# Mutational analysis of a nanobody against glutathione-specific gamma-glutamylcyclotransferase

The target was glutathione-specific gamma-glutamylcyclotransferase from a Rhodospirillaceae bacterium.

Target sequence: MTPLSDKQLEDSLQKTLKENNDCKKVWVFAYGALMWAPCFKPEASSTGILKGWARKPCLWTLTARGSPEKPGIVFALDEAKGKVCNGLLLKISPSRLKTDLLSLWQREMYMGLYKPAWLPVTTEGKEIMAICFVVNRNHKLFIRDLSKISLIYAISDAQGEYGTCLEYYQKTLSSLNKLGLEDTDIQKLTAEVMKKSDI

Starting nanobody, numbered sequentially along the chain: EVQLAESGGGLVEPGGSLRLSCAASGRDFSIIAMGWGRQAPGKQRELVATIDLYGKIKYVDSVKGRFTISRDNAKNTVYLQMNSLKPEDTAVYYCNAIVVFPGGGLEHSWGQGTQVTVSS

Computed backbone of the complex, before any changes:
Amino acid sequence: MTPLSDKQLEDSLQKTLKENNDCKKVWVFAYGALMWAPCFKPEASSTGILKGWARKPCLWTLTARGSPEKPGIVFALDEAKGKVCNGLLLKISPSRLKTDLLSLWQREMYMGLYKPAWLPVTTEGKEIMAICFVVNRNHKLFIRDLSKISLIYAISDAQGEYGTCLEYYQKTLSSLNKLGLEDTDIQKLTAEVMKKSDI
Amino acid sequence: EVQLAESGGGLVEPGGSLRLSCAASGRDFSIIAMGWGRQAPGKQRELVATIDLYGKIKYVDSVKGRFTISRDNAKNTVYLQMNSLKPEDTAVYYCNAIVVFPGGGLEHSWGQGTQVTVSS
């Protein structure tokens, strides 16, 4: 499996921009590390709700928040009928549009873990079409089903160059809490991981 | 289900070289990394070199600059070139594969091991 080249990243970005003819203002929906460690300075932000999708712990990682010895598990956005994903809309500055979007593509698309999609995100009673990075279910690192016990053990044991896998969950929840948002499923899972780690 | 076959161990003098190889076979899994661990007498097994599905390589500090991991994806085979061998490198070397199964479960699989002895 080969990471995307700069040309392939550029082509993917251009294809995505063409898929939304009305898009003169570009918003990105952040639901994980982009909320607390974005790779660009957003021009504006607003809380948002994405209906029909969930933040799921469904990707193995051997880097950043994991290692080959102790692989970690990170979030992706996966389709989930009847559920919602709370997150943060980030507006790309029109004056830095290409530069910031290429940085975002390098961060999110390099490993083939995600697919870009234009999805309606509800904010302040309105729907805004935003770029969302949803899971690539065909990727070898995608977790289709895994026992809760296995999830807890993997998250509690893993660490990488950016810190522990547990810290990644805690920072995501902290970011949501500061915005007045919740994710009950991730709150419960994170609490279970913390309970295991107190041994 | 994953079967790992190591070869290339032996007795060598300090400063010498050995090349280990390991082929993976089996069904109903995807390999996301391969590597080598070693277990010296009285010590726990440690991973010393890995190469992932994107070609990213990691070494432990004690072998960095002396050992080189490489792979042949067509053959599901990983190699470890060990140069400038020291008595401290004496251990059983185990092939390792990190595999994911269709449901998303992840497992380390280990070979039977090959002895490397560095002695004058």

All structures and outcomes described here were computed predictions rather than experimental measurements.

## 1. L53->V

In the starting design, the first template, binder L53 in CDR2 lay against target M1. Carrying L53->V, the modelled complex appeared far less stable, and no reliable binding pose emerged. The shorter, beta-branched valine may have lacked the reach and shape to fit beside the target's N terminus.

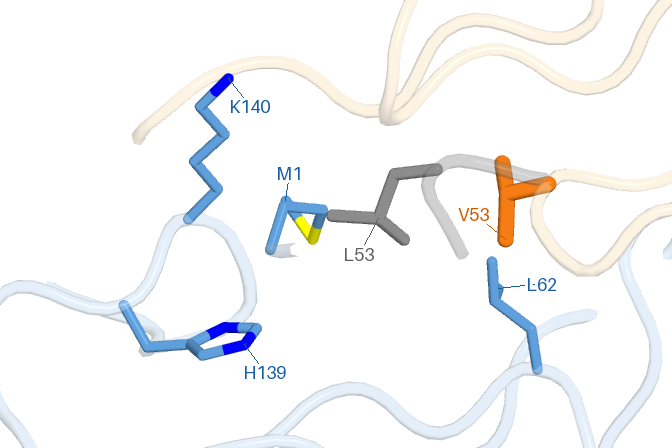
Binder mutation L53->V, with the old side chain in gray, the new one in orange, and target M1, L62, H139 and K140 in blue. Each close-up shows one of several predicted models, with close polar atoms joined by dashes; the text counts only contacts that most of the models share.

## 2. I98->L

Binder I98 in CDR3 contacted target P68. For predicted binding, I98->L was beneficial, and this candidate became the template. Leucine kept that contact and also reached target L62 and P71, suggesting that moving the branch outward suited this nonpolar loop surface.

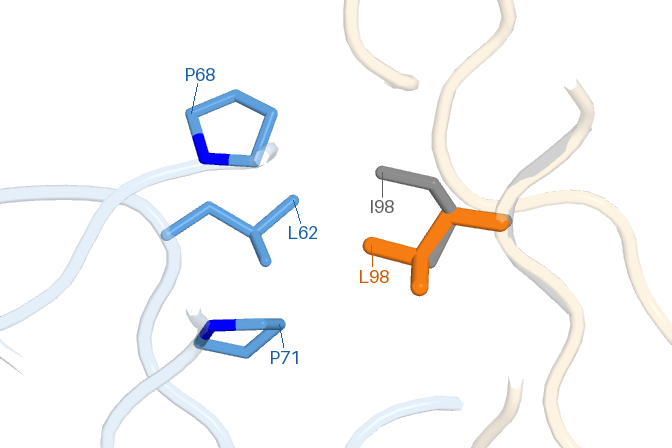
Binder mutation I98->L with target L62, P68 and P71.

## 3. L106->V

Binder L106 in CDR3 rested on target W60, a strand residue, and P71. Predicted affinity for the L106->V candidate went up, and the mutation was carried forward. Valine retained only the W60 contact; its smaller size may have let CDR3 settle more comfortably.

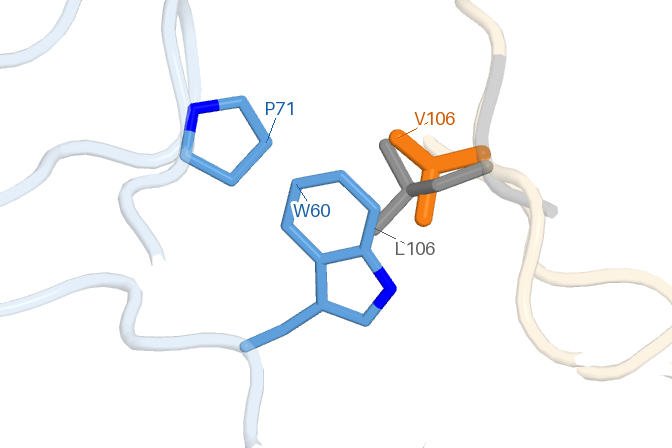
Binder mutation L106->V with target W60 and P71.

## 4. S30->Q

Binder S30 in CDR1 touched target K140. Under S30->Q, the interface was predicted to become neither appreciably stronger nor weaker, so the template kept serine. Glutamine met the same lysine, and its extra length apparently added little.

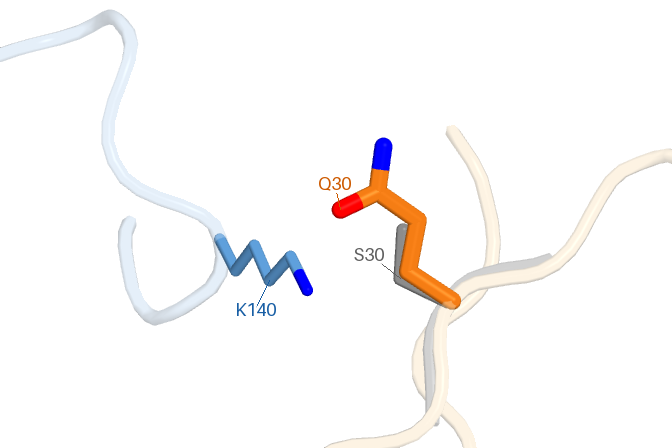
Binder mutation S30->Q beside target K140.

## 5. Y54->N

Binder Y54 in CDR2 packed against target M1, P3 and M111, and hydrogen-bonded to H139 and the M111 backbone. With Y54->N, the modelled complex appeared less stable than the template. Asparagine still touched target P3 and M111 but made neither hydrogen bond, and binder G103 lost its backbone bond to target R144. The long aromatic side chain probably served both to fill this site and to position its hydroxyl.

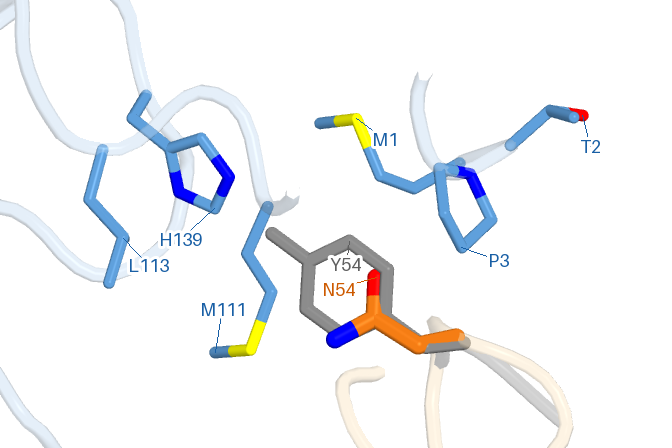
Binder mutation Y54->N with target M1, T2, P3, M111, L113 and H139.

## 6. D52->E

Binder D52 in CDR2 only grazed target L62 and T63. D52->E was predicted to be very harmful to binding, and the candidate could not be placed with confidence. The sparse original contacts did not explain so large an effect from an added methylene group.

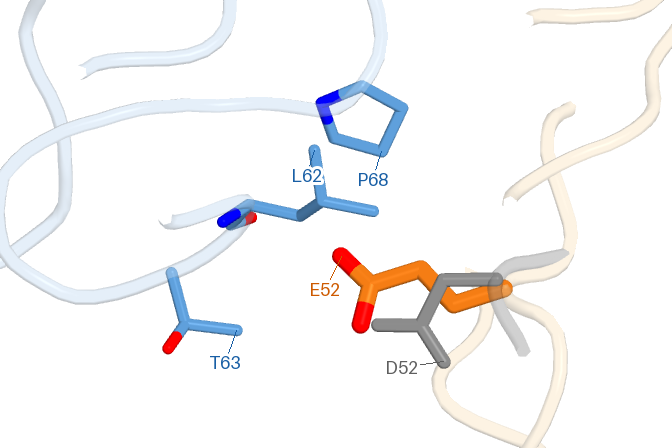
Binder mutation D52->E, superimposed on the template's pose, with target L62, T63 and P68.

## 7. G103->I

Binder G103 in CDR3 formed backbone-to-backbone hydrogen bonds with target R144 and D145. Predicted affinity for the G103->I candidate fell sharply. Isoleucine merely brushed D145, and binder G104 lost its bond to target W60, although binder L53 gained contact with target K140. The backbone pairing probably required a conformation that glycine adopts more easily.

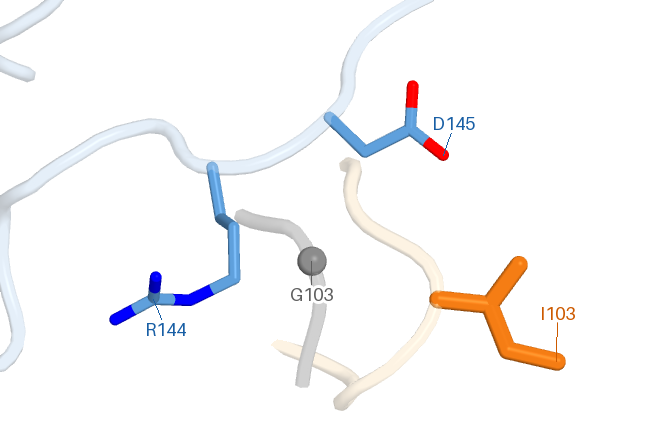
Binder mutation G103->I with target R144 and D145.

## 8. G104->Q

The backbone of binder G104, also in CDR3, hydrogen-bonded to target W60. Under G104->Q, the interface was expected to become much weaker. That bond disappeared, as did those from binder G103 to target R144 and D145, while glutamine scarcely reached target L146. Adding a side chain likely displaced this stretch of the loop.

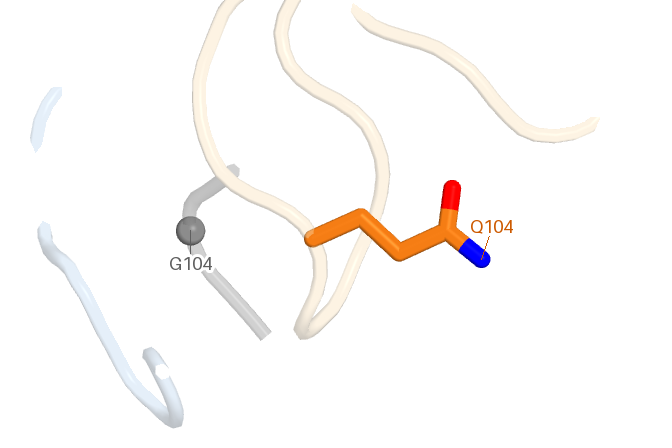
Binder mutation G104->Q, with the template binder superimposed on the new pose and no target residue near enough to draw.

## 9. V106->P

Binder V106 in CDR3 sat against target W60. Carrying V106->P, the modelled complex appeared far less stable than the template. Proline contacted both W60 and P71 of the target, but binder G103 and G104 lost their bonds to target R144, D145 and W60. Its ring probably constrained the loop unfavorably, at a cost that extra packing could not repay.

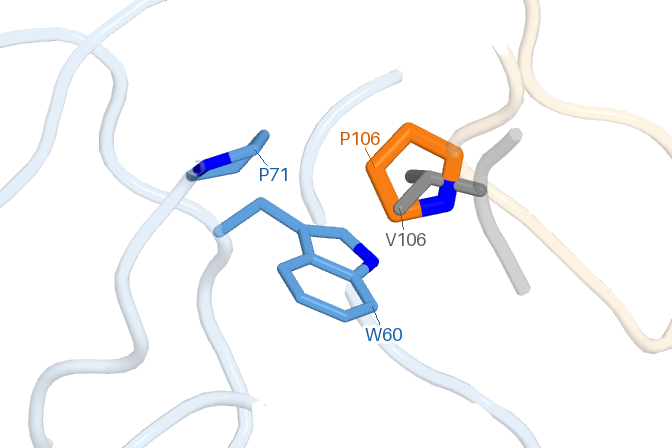
Binder mutation V106->P with target W60 and P71.

## 10. I32->L

Binder I32 in CDR1 made hydrophobic contact with target L62 and L141. For predicted binding, I32->L was severely detrimental and left no dependable pose. Because leucine is equally large and also nonpolar, this site seemed to depend on the shape of isoleucine.

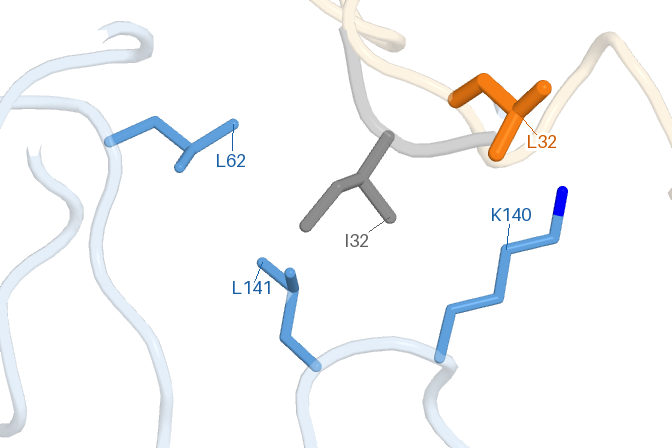
Binder mutation I32->L, superimposed on the template's pose, with target L62, K140 and L141.

## 11. G104->Y

G104->Y placed an aromatic side chain on the binder glycine whose backbone bonded to target W60. Predicted affinity dropped steeply. Tyrosine only skimmed target L146 and S150, and both the W60 bond and the bond from binder G103 to target R144 were lost. New packing of binder L53 on target K140 and binder Y54 on target H139 did not compensate. As with glutamine, the loop seemed unable to accommodate the side chain.

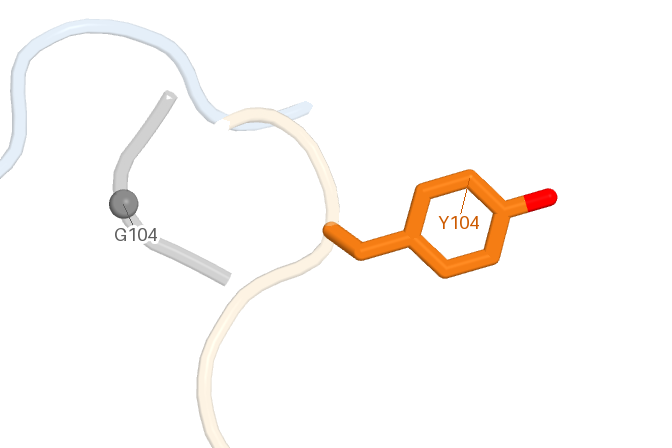
Binder mutation G104->Y, with the template binder superimposed on the new pose and no target residue near enough to draw.

## 12. K56->P

In the template, binder K56 in CDR2 lay against target T63 and formed a salt bridge with target E161. Under K56->P, the interface was predicted to become far weaker, with no trustworthy pose. Proline removed a long, positively charged side chain and may also have distorted the CDR2 backbone.

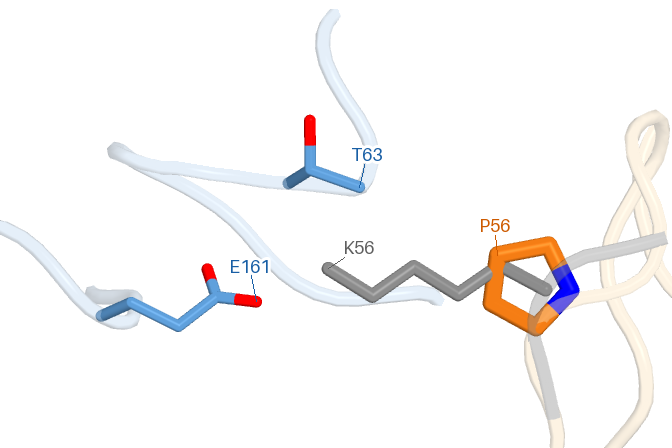
Binder mutation K56->P with target T63 and E161.

## 13. I31->N

Binder I31 in CDR1 made only marginal contact with target K140. With I31->N, the modelled complex appeared much less stable than the template, and its arrangement was uncertain. Target contacts did not account for this, though isoleucine may have supported the fold of CDR1.

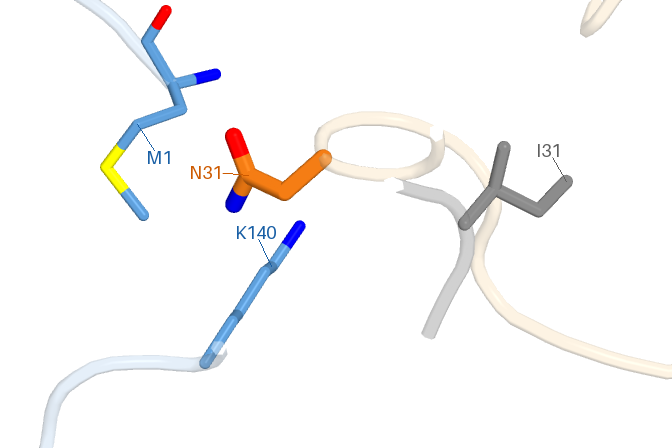
Binder mutation I31->N, superimposed on the template's pose, with target M1 and K140.

## 14. I32->E

I32->E introduced a negative charge where the binder's isoleucine had met the target's nonpolar L62 and L141. The mutation was predicted to be very harmful to binding and yielded no reliable pose. Glutamate, like leucine, lacked the beta-branched shape, and burying its charge probably carried a further cost.

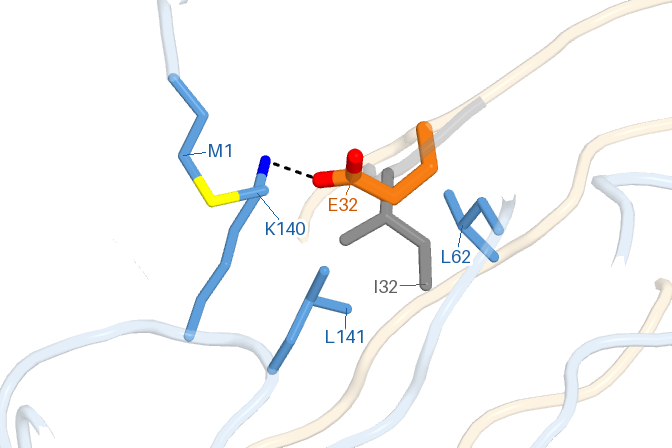
Binder mutation I32->E with target M1, L62, K140 and L141.

## 15. H108->I

Binder H108 in CDR3 hydrogen-bonded to the backbone of target P68 and E69 and packed against E69. Predicted affinity for the H108->I candidate went down markedly. Isoleucine hardly touched either residue, and binder T50 lost contact with target P68. The likely cause was that a hydrocarbon side chain could not replace the hydrogen bonds of histidine.

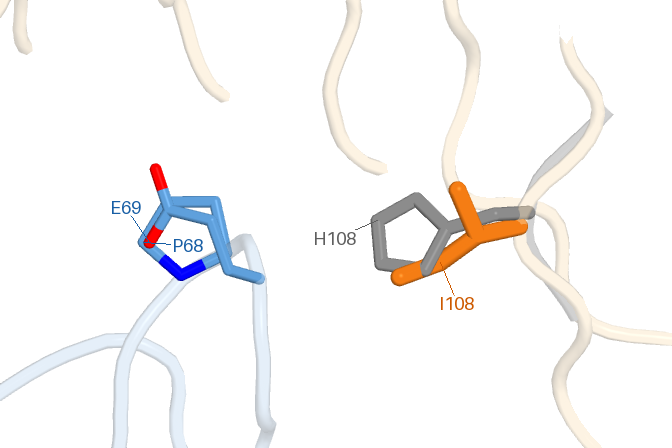
Binder mutation H108->I with target P68 and E69.

## 16. K56->R

K56->R preserved the charge of the binder lysine that contacted target T63 and paired with target E161. The interface was predicted to become stronger, and this candidate became the template. Arginine kept the T63 contact but not the salt bridge, so that pairing seemed dispensable. The contacts did not explain the gain.

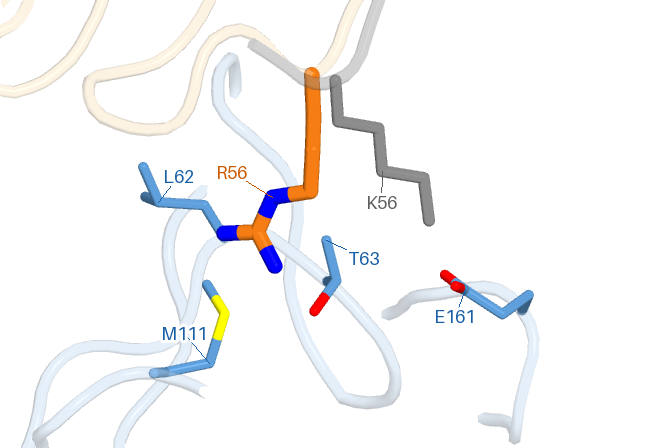
Binder mutation K56->R with target L62, T63, M111 and E161.

## 17. L53->Y

In the new template, binder L53 packed against target M1 and K140 and shared a backbone hydrogen bond with M1. Carrying L53->Y, the modelled complex appeared less stable. Tyrosine contacted target M1, H139, K140 and L141 and hydrogen-bonded to H139, while binder I32 gained contact with K140, but the backbone bond to M1 was lost. Together with the valine result, this suggested that the fit of leucine mattered more than broader contact.

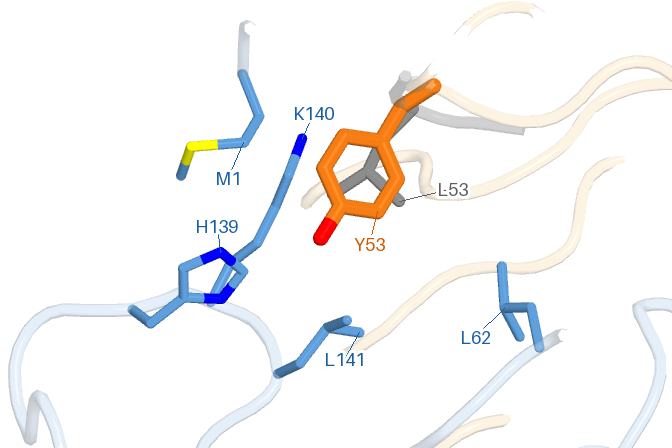
Binder mutation L53->Y with target M1, L62, H139, K140 and L141.

## Final design and target preferences

The best design was candidate 16, which combined I98->L, L106->V and K56->R. It was predicted to bind far better than the starting nanobody, and its interface was modelled with confidence.

Final sequence: EVQLAESGGGLVEPGGSLRLSCAASGRDFSIIAMGWGRQAPGKQRELVATIDLYGRIKYVDSVKGRFTISRDNAKNTVYLQMNSLKPEDTAVYYCNALVVFPGGGVEHSWGQGTQVTVSS

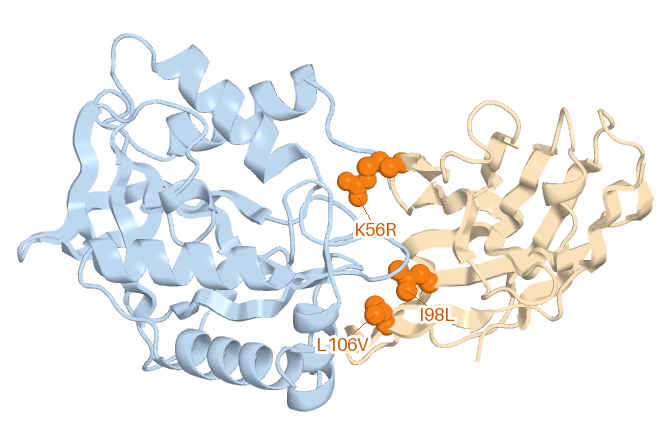
The whole final complex, with the target in pale blue, the binder in pale orange, and binder side chains R56, L98 and V106 as orange spheres.

In CDR3, the predictions favored glycines at 103 and 104, whose backbones bonded to target R144, D145 and W60. They also favored leucine at 98 against target P68 and P71, a compact valine at 106 on target W60, and histidine at 108 to bond with the backbone of target P68 and E69.

In CDR2, they favored leucine at 53 beside target M1 and K140, tyrosine at 54 bridging the target's N terminus, M111 and H139, and arginine at 56 against target T63. In CDR1, isoleucine at 32 suited target L141, whereas position 30 accepted serine or glutamine.

The predictions argued against side chains at binder 103 or 104, proline at 56 or 106, and loss of the hydrogen bonds at 54 or 108. They also favored retaining binder I31 and D52 despite their faint contacts. Chemical similarity was a poor guide, since conservative mutations raised predicted affinity at binder 56, 98 and 106 but sharply lowered it at 32, 52 and 53.